Side-chain edits in a minibinder against a fungal thioesterase domain protein

The target is a thioesterase domain-containing protein from the Agaricales, possibly one domain of a longer chain. The site is a largely hydrophobic patch of helices edged by loops, and the binder is an 83-residue helical miniprotein. All structures and binding effects here are computed, not measured.

Target sequence: MASSTKDFDSGSGKELDISLEVSNIAGNASPDIKAFVANPLWIANSETSFAIKIAKNIVVTEVSILPKNEEPLKKEARVVCEMAVTEDMLNGGGKIHGGCSATLVDICTSYALIAYNMAVIGEATPSVSQAINMVYHSPADLGDKLKIVNTTMSVGARAMSARCEIWNASQHRLVASGTHITMQPSLPKSKL

Starting binder: MRPENSKPATLEEFRLIRRLAERALILSGSSREDARRSVAEAIDRVERESGFRFSDLSVRMLMRAIEFLMRGGDPSKYRPLRD

Computed backbone of the complex, before any changes:
Amino acid sequence: MASSTKDFDSGSGKELDISLEVSNIAGNASPDIKAFVANPLWIANSETSFAIKIAKNIVVTEVSILPKNEEPLKKEARVVCEMAVTEDMLNGGGKIHGGCSATLVDICTSYALIAYNMAVIGEATPSVSQAINMVYHSPADLGDKLKIVNTTMSVGARAMSARCEIWNASQHRLVASGTHITMQPSLPKSKL
Amino acid sequence: MRPENSKPATLEEFRLIRRLAERALILSGSSREDARRSVAEAIDRVERESGFRFSDLSVRMLMRAIEFLMRGGDPSKYRPLRD
């Protein structure tokens, strides 16, 4: 867990409304879903979690629950994230590291799956990654602004999938794309 | 020390913070019933051990208290006046 989302100003005289100022988040998801998905504290549960420093810099800008074009009675979740490329994201050639792009796909598609499950199923439960498939299209440089677009594809009882596109909004190019397949590990024990 | 001179969280704000904490526990593997119980028990323990009532806390202090507990913090060591 990172402390950046927990650093509240004490001197302004204004109360933070739980940092639930979801008015800056586009999309039709309910305010509680936006608040949950946009705050890595609720999703990441340790300051020592892998890539927590990168996760803390991800800004959620849209959470939407939309009908699928091909099957309008079915839903998909769309979650859009933004961040800048920082020095700790670079490979030896000064471009975004391919492993960093894969990590962004992992994290950000999970936000879309969580949003879907909260909106459509009623709750989000644990899952484990089964596969991440990446295609690397073009580089991104230090300071470039990334737009990371995540859409759920299939959400079944055991398996879930989402796709991601990482766009370089500064240079107007597709940086990477990927899919994330997750599985529900096992049902929690609720009775013995 | 004492809470800041911020006004207390409203009932609706308190409910929302509690619900967010419950959802985080469910995402981590708790049942809905266990998550509700754990958050309620954590809140009750903090009030008894710290001497502060959650109804007296601002939204910011309430969020920090619950976040501390969700990370496994010891309620007897929680200091609501520490930001």

Each round edits the working design, the best binder so far, and is compared with it. Edited residues always belong to the binder.

Round one makes Lys7 to Pro and Arg71 to Tyr, and the variant is predicted to bind far less tightly. Loop residue Lys7 has no stable contact, while Arg71, in helix 3, rests against target Leu41. The variant cannot be placed reliably, so its new contacts are unknown.

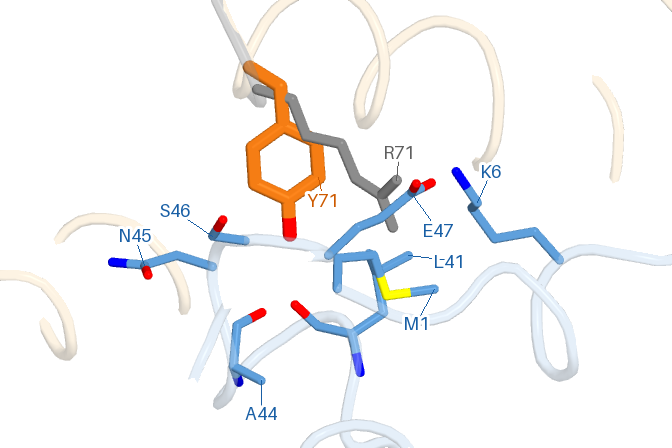
Arg71 to Tyr overlaid on the earlier pose near target Leu41 and Glu47, with the old side chain gray, the new one orange and target residues blue. In every panel, a dashed line is a polar contact in that particular model; the text goes by what most predictions agree on, which may be fewer bonds.

Round two looks at Ala24 to Pro, Arg60 to Trp, Met63 to Phe and Asp83 to Asn, which sharply reduce predicted binding. Ala24 meets target Phe36 and Trp42, and Met63 meets target Ile18; the other two contribute little contact. Proline may disrupt helix 1, but no dependable pose confirms this.

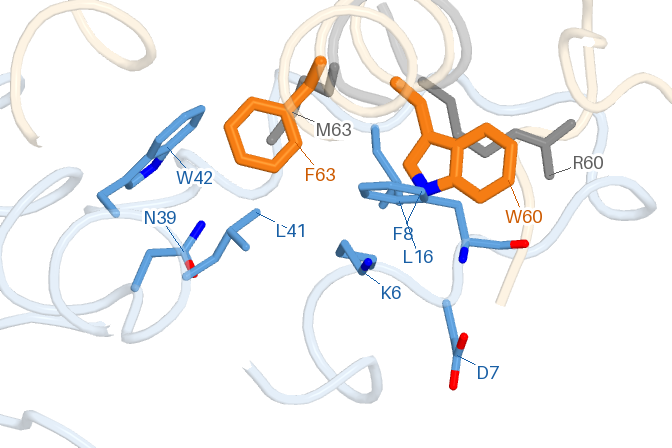
Arg60 to Trp and Met63 to Phe overlaid on the earlier pose near target Phe8, Leu16 and Trp42.

With Ile26 to Leu and Gly29 to Asn in round three, predicted binding is diminished. Ile26 lies against target Glu123, and loop residue Gly29 grazes target Pro126. The placement is uncertain, leaving these modest changes unexplained.

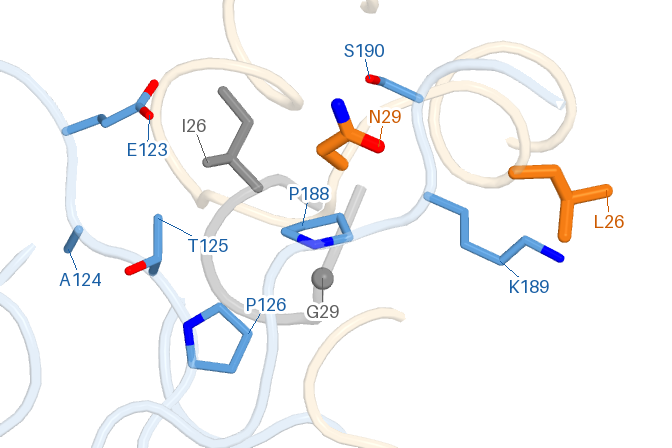
Ile26 to Leu and Gly29 to Asn overlaid on the earlier pose beside target Glu123 to Pro126.

Round four combines Leu27 to Ala, Ser58 to Phe, Arg64 to His and Arg71 to Trp, and is predicted to bind less tightly. Leu27, in helix 1, nestles among target Phe36, Ile43, Ile114, Ala124 and Thr125. Alanine would leave that pocket underfilled, though four edits and an unresolved pose prevent assigning blame.

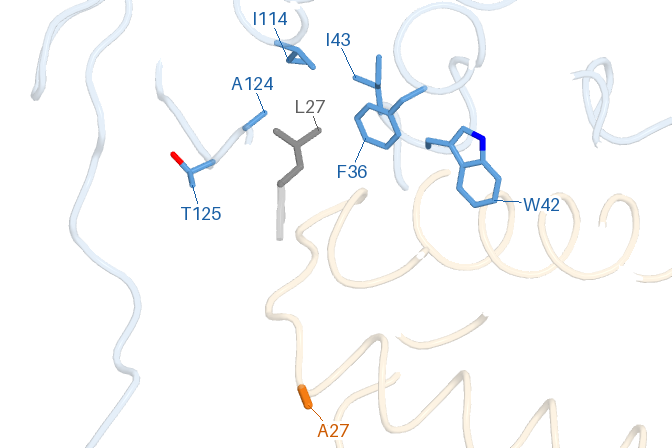
Leu27 to Ala overlaid on the earlier pose among target Phe36, Ile43 and Ile114.

Round five tries Ser6 to Ala, Gly29 to Met, Ser58 to Asn and Arg64 to Asp, and predicted binding drops steeply. Gly29 and Arg64 only brush target Pro126 and Phe8 respectively, and neither serine holds a contact. No reliable pose emerges, and the old contacts do not explain the loss.

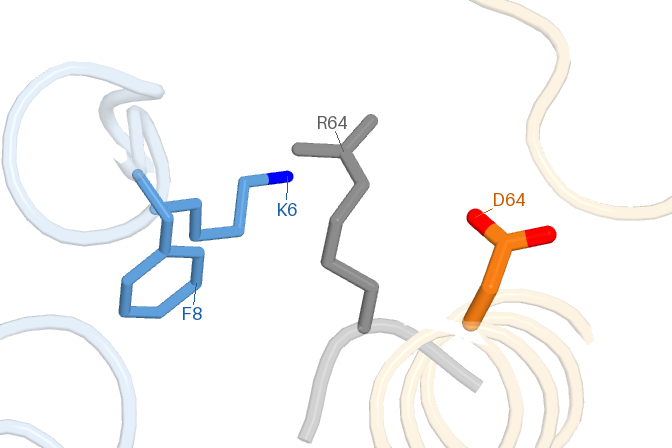
Arg64 to Asp overlaid on the earlier pose near target Lys6 and Phe8.

For Glu13 to Lys with Arg60 to Phe in round six, predicted binding is greatly diminished. These helix residues lie at the fringe, near target Asp17 and Glu15 respectively. Lysine might seem to suit an acidic neighbor, but the variant finds no settled position and the cause is unclear.

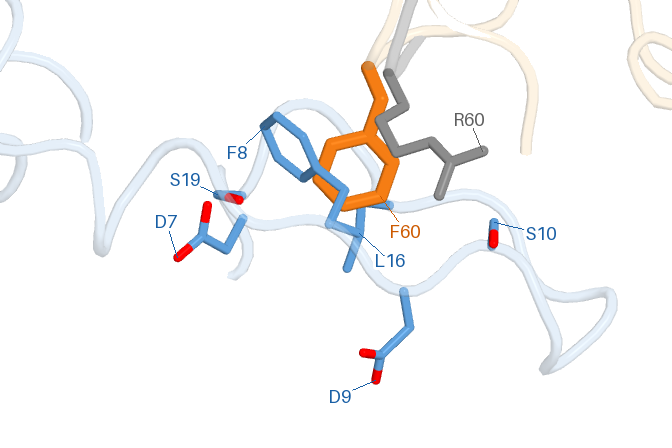
Arg60 to Phe overlaid on the earlier pose near target Phe8 and Leu16.

Round seven makes Leu27 to Glu alone, and the variant is predicted to bind far less tightly. Its pose is unresolved, but burying a carboxylate beside target Phe36, Ile43 and Ile114 would plausibly cost hydration while sacrificing leucine's nonpolar fit.

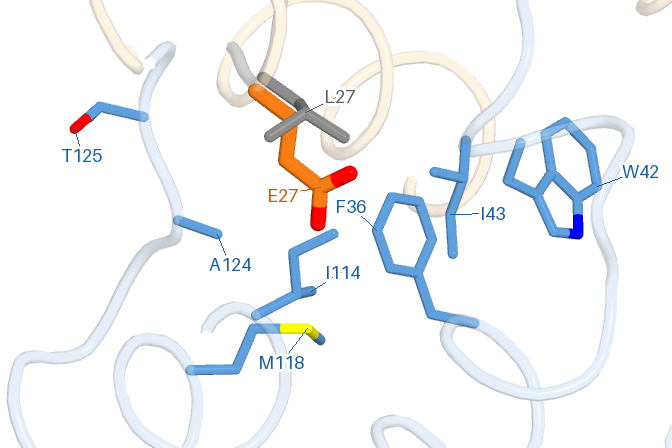
Leu27 to Glu overlaid on the earlier pose among target Phe36, Ile43 and Ile114.

Round eight looks at Leu27 to Ala with Ser58 to Asn, which strongly reduce predicted binding. Again there is no trustworthy placement. Since loop residue Ser58 has no lasting contact, the emptied pocket is the likelier cause.

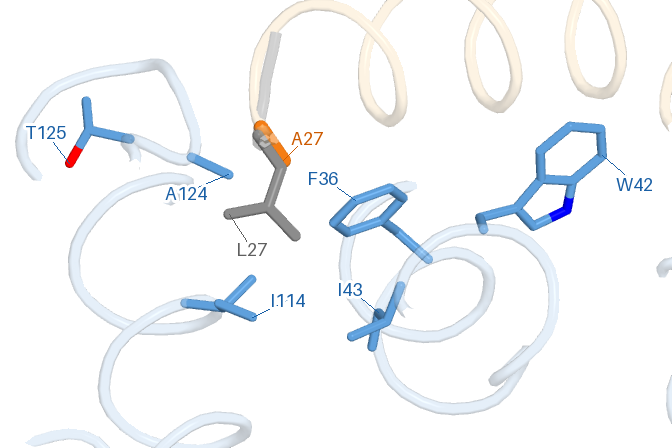
Leu27 to Ala beside target Phe36, Trp42 and Ile114.

With Val59 to Phe in round nine, predicted binding is diminished. Val59, in helix 3, sits against target Asp17 and Ile18. An aromatic ring may be too bulky there, although the pose is too uncertain to show a clash.

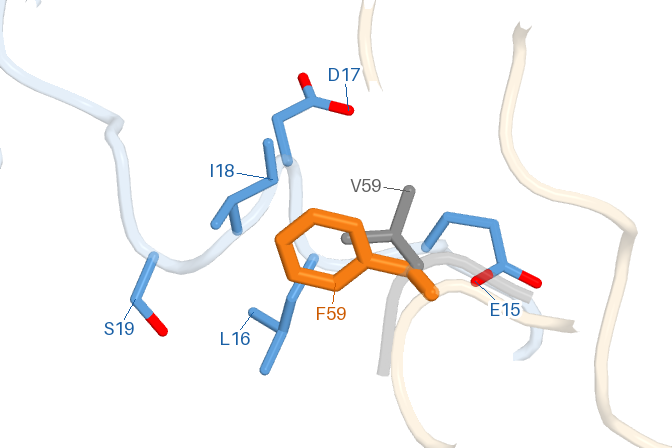
Val59 to Phe overlaid on the earlier pose near target Asp17 and Ile18.

Round ten isolates Leu27 to Ala, and the variant is predicted to bind far less tightly, with no dependable pose. Shortening this side chain is enough for a large loss. Taken with the glutamate result, this suggests the pocket needs nonpolar bulk.

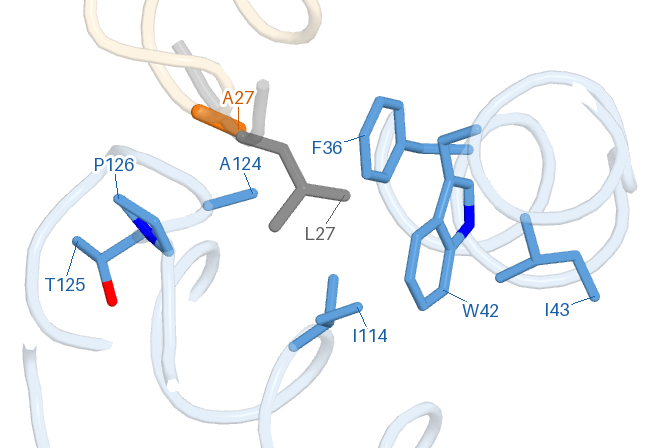
Leu27 to Ala among target Phe36, Ile43, Ile114 and Ala124.

Round eleven tries Ile17 to Thr, Leu20 to Met, Leu27 to Ile and Asp83 to Phe, which reduce predicted binding. In helix 1, Ile17 touches target Ile18, and Leu20 covers target Phe36 and Trp42. Isoleucine branches nearer the backbone than leucine and may fit the pocket differently, but the pose is undefined and no edit is isolated.

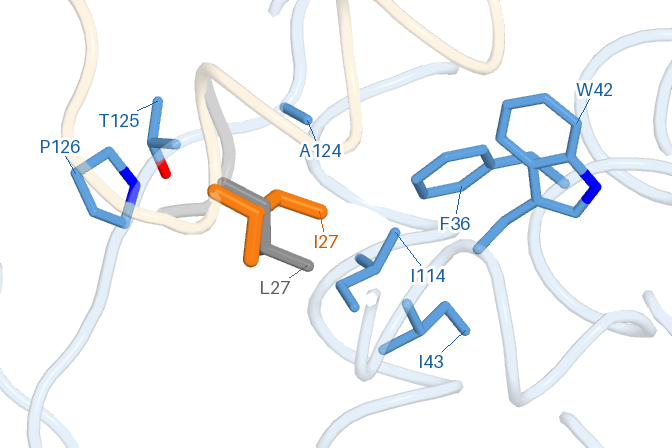
Leu27 to Ile among target Phe36, Ile43 and Ile114.

For Leu16 to Tyr with Leu20 to Met in round twelve, predicted binding is greatly diminished. Binder Leu16 leans on target Ile18, one turn from binder Leu20. A larger ring and a more flexible chain could each upset this hydrophobic face, though no reliable placement shows how.

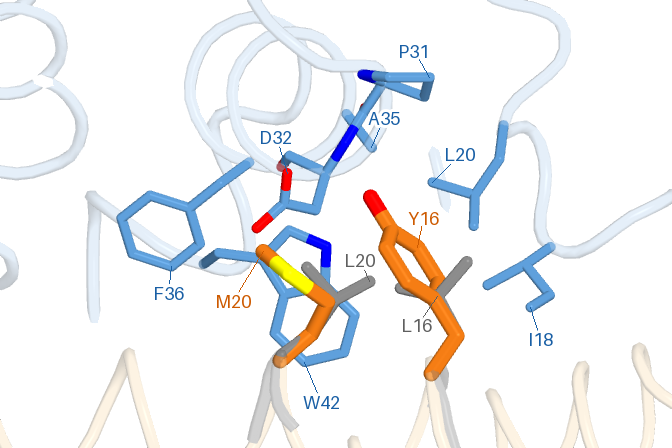
Leu16 to Tyr and Leu20 to Met overlaid on the earlier pose near target Ile18, Phe36 and Trp42.

Round thirteen makes Arg23 to Gln, and the variant is predicted to bind more tightly. In helix 1, arginine forms a salt bridge with target Asp32 and lies across target Phe36 and Met118. Glutamine gives up the bridge, keeps that packing, and both touches target Ala124 and hydrogen-bonds to its backbone. A shorter, neutral amide probably suits this partly nonpolar spot better.

The binder shifts, bringing its Leu20 against target Asp32 and its Ile26 against target Thr125, while its Ala24 and Met63 leave target Trp42 and Ile18 respectively. This becomes the working design.

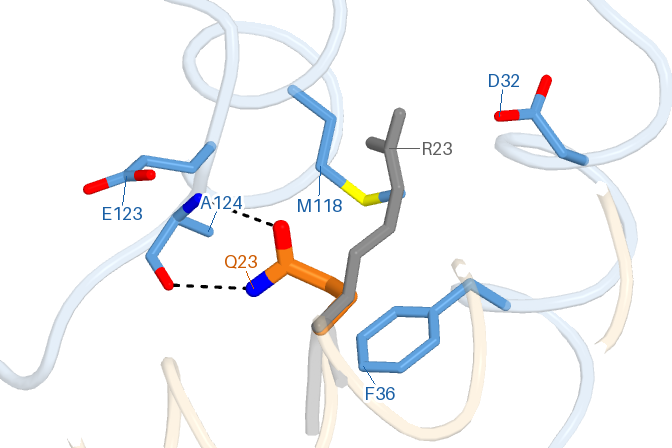
Arg23 to Gln with target Asp32, Phe36, Met118 and Ala124.

Round fourteen looks at Val59 to Ile, which leaves predicted binding about the same. Isoleucine loses valine's contacts with target Asp17 and Ile18. As the pose moves, binder Leu20 gains target Ala35 and binder Glu67 loses target Asn39 and Trp42, while a like-charge pairing of binder Glu13 with target Asp17 disappears. These changes may cancel, and valine stays.

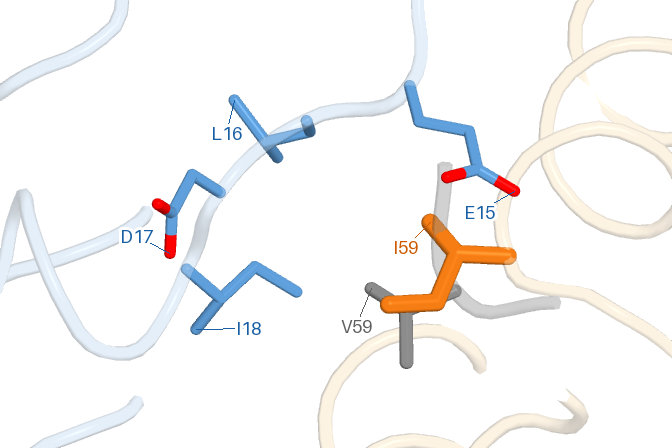
Val59 to Ile near target Asp17 and Ile18.

With Ala24 to Leu, Ser28 to Lys, Arg71 to Gln and Tyr78 to Arg in round fifteen, predicted binding is diminished. Position 24 trades target Phe36 for Trp42, position 28 loses a hydrogen bond to target Asn45, and position 78 stays out of contact. Gln71 cannot keep the salt bridge that arginine now makes with target Glu47. Binder Leu27 also slips off target Ile43, so either lost charge pairing or disturbed pocket packing could be responsible.

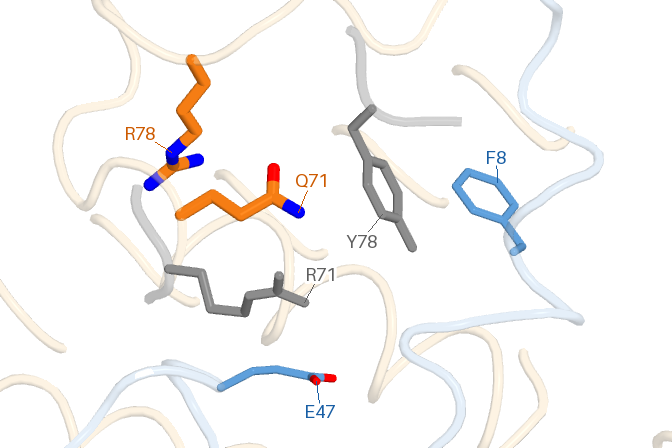
Arg71 to Gln and Tyr78 to Arg with target Phe8 and Glu47.

Round sixteen pairs Ser28 to Gln with Leu81 to Lys, and the variant is predicted to bind more tightly. Gln28, in helix 1, only skims target Asn45, so serine's hydrogen bond appears dispensable. Loop position 81 has no steady partner before or after. The gain may come from reseating: binder Gln23 adds a hydrogen bond to the backbone of target Gly122, and binder Leu20 and Ala24 reach target Ala35 and Trp42 respectively, though other contacts lapse. Both edits are carried forward.

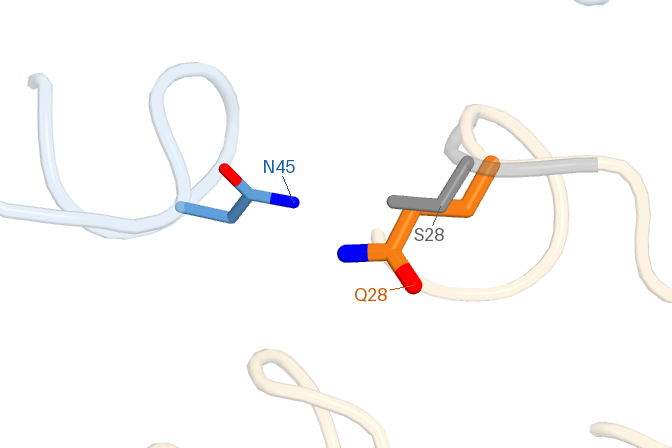
Ser28 to Gln beside target Asn45.

Round seventeen tries Ile26 to Met, Ala42 to Gly, Phe68 to Tyr and Met70 to Leu, which enhance predicted binding. Met26 keeps the contact with target Glu123, and Leu70, in helix 3, still presents a nonpolar surface to target Trp42. The other two make no stable contact. Binder Val59 gains target Leu20, while binder Leu27 loses a backbone hydrogen bond to target Ala124. These contacts do not clearly explain the gain, and all four edits are kept together.

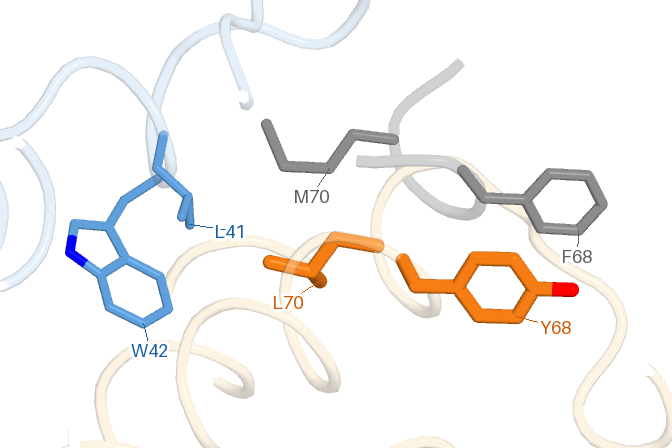
Met70 to Leu and Phe68 to Tyr near target Leu41 and Trp42.

For Gln23 to Tyr with Arg64 to Tyr in round eighteen, predicted binding is greatly diminished. Tyr23 keeps target Phe36 and reaches target Ile114, Ala124, Thr125 and Pro126, but loses target Met118 and glutamine's backbone hydrogen bonds. Position 64 stays clear of the target. Binder Leu20 is drawn off target Asp32 and Ala35, and binder Ala24 off target Phe36. The ring probably displaces helix 1, though it is not tested alone.

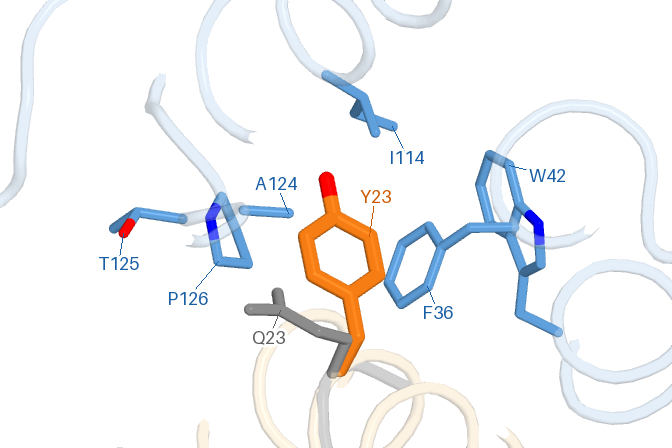
Gln23 to Tyr among target Phe36, Ile114, Ala124 and Pro126, with the old binder overlaid on the new pose.

The best design comes from round seventeen and carries Gln23, Met26, Gln28, Gly42, Tyr68, Leu70 and Lys81. Its interface is modelled with confidence, and it is predicted to bind far more tightly than the start.

Final binder: MRPENSKPATLEEFRLIRRLAEQALMLQGSSREDARRSVAEGIDRVERESGFRFSDLSVRMLMRAIEYLLRGGDPSKYRPKRD

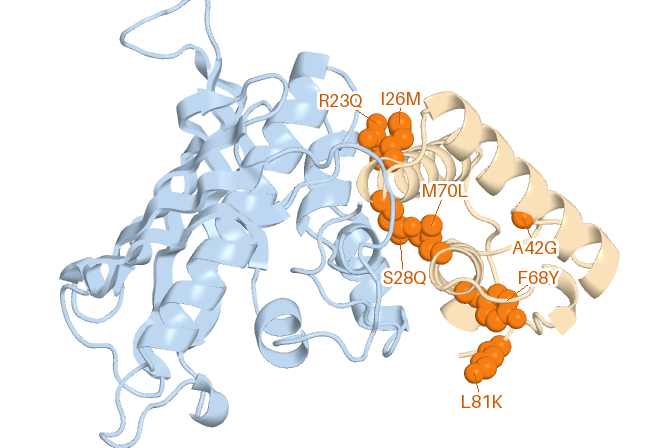
The final complex, with the target pale blue, the binder pale orange and side chains that differ from the start as orange spheres.

The predictions favor a hydrophobic helix face over target Phe36 and Trp42, supplied by binder Leu20 and Ala24, with binder Met63, Ile66 and Leu70 also enclosing the tryptophan. They favor leucine at binder position 27, in the pocket of target Phe36, Ile43, Ile114 and Ala124, and glutamine at position 23 to bond with the backbone of target Gly122 and Ala124. At the rim, binder Arg19, Arg32 and Arg71 pair with target Asp32, Glu123 and Glu47 respectively, though none is tested alone.

The predictions argue against shrinking or charging binder position 27 and against phenylalanine at 59, where a small branched side chain suffices. Proline at 24, aromatic rings at 16, 23 or 60, and replacing Leu20 or Arg71 also warrant caution, although that evidence comes only from combined edits.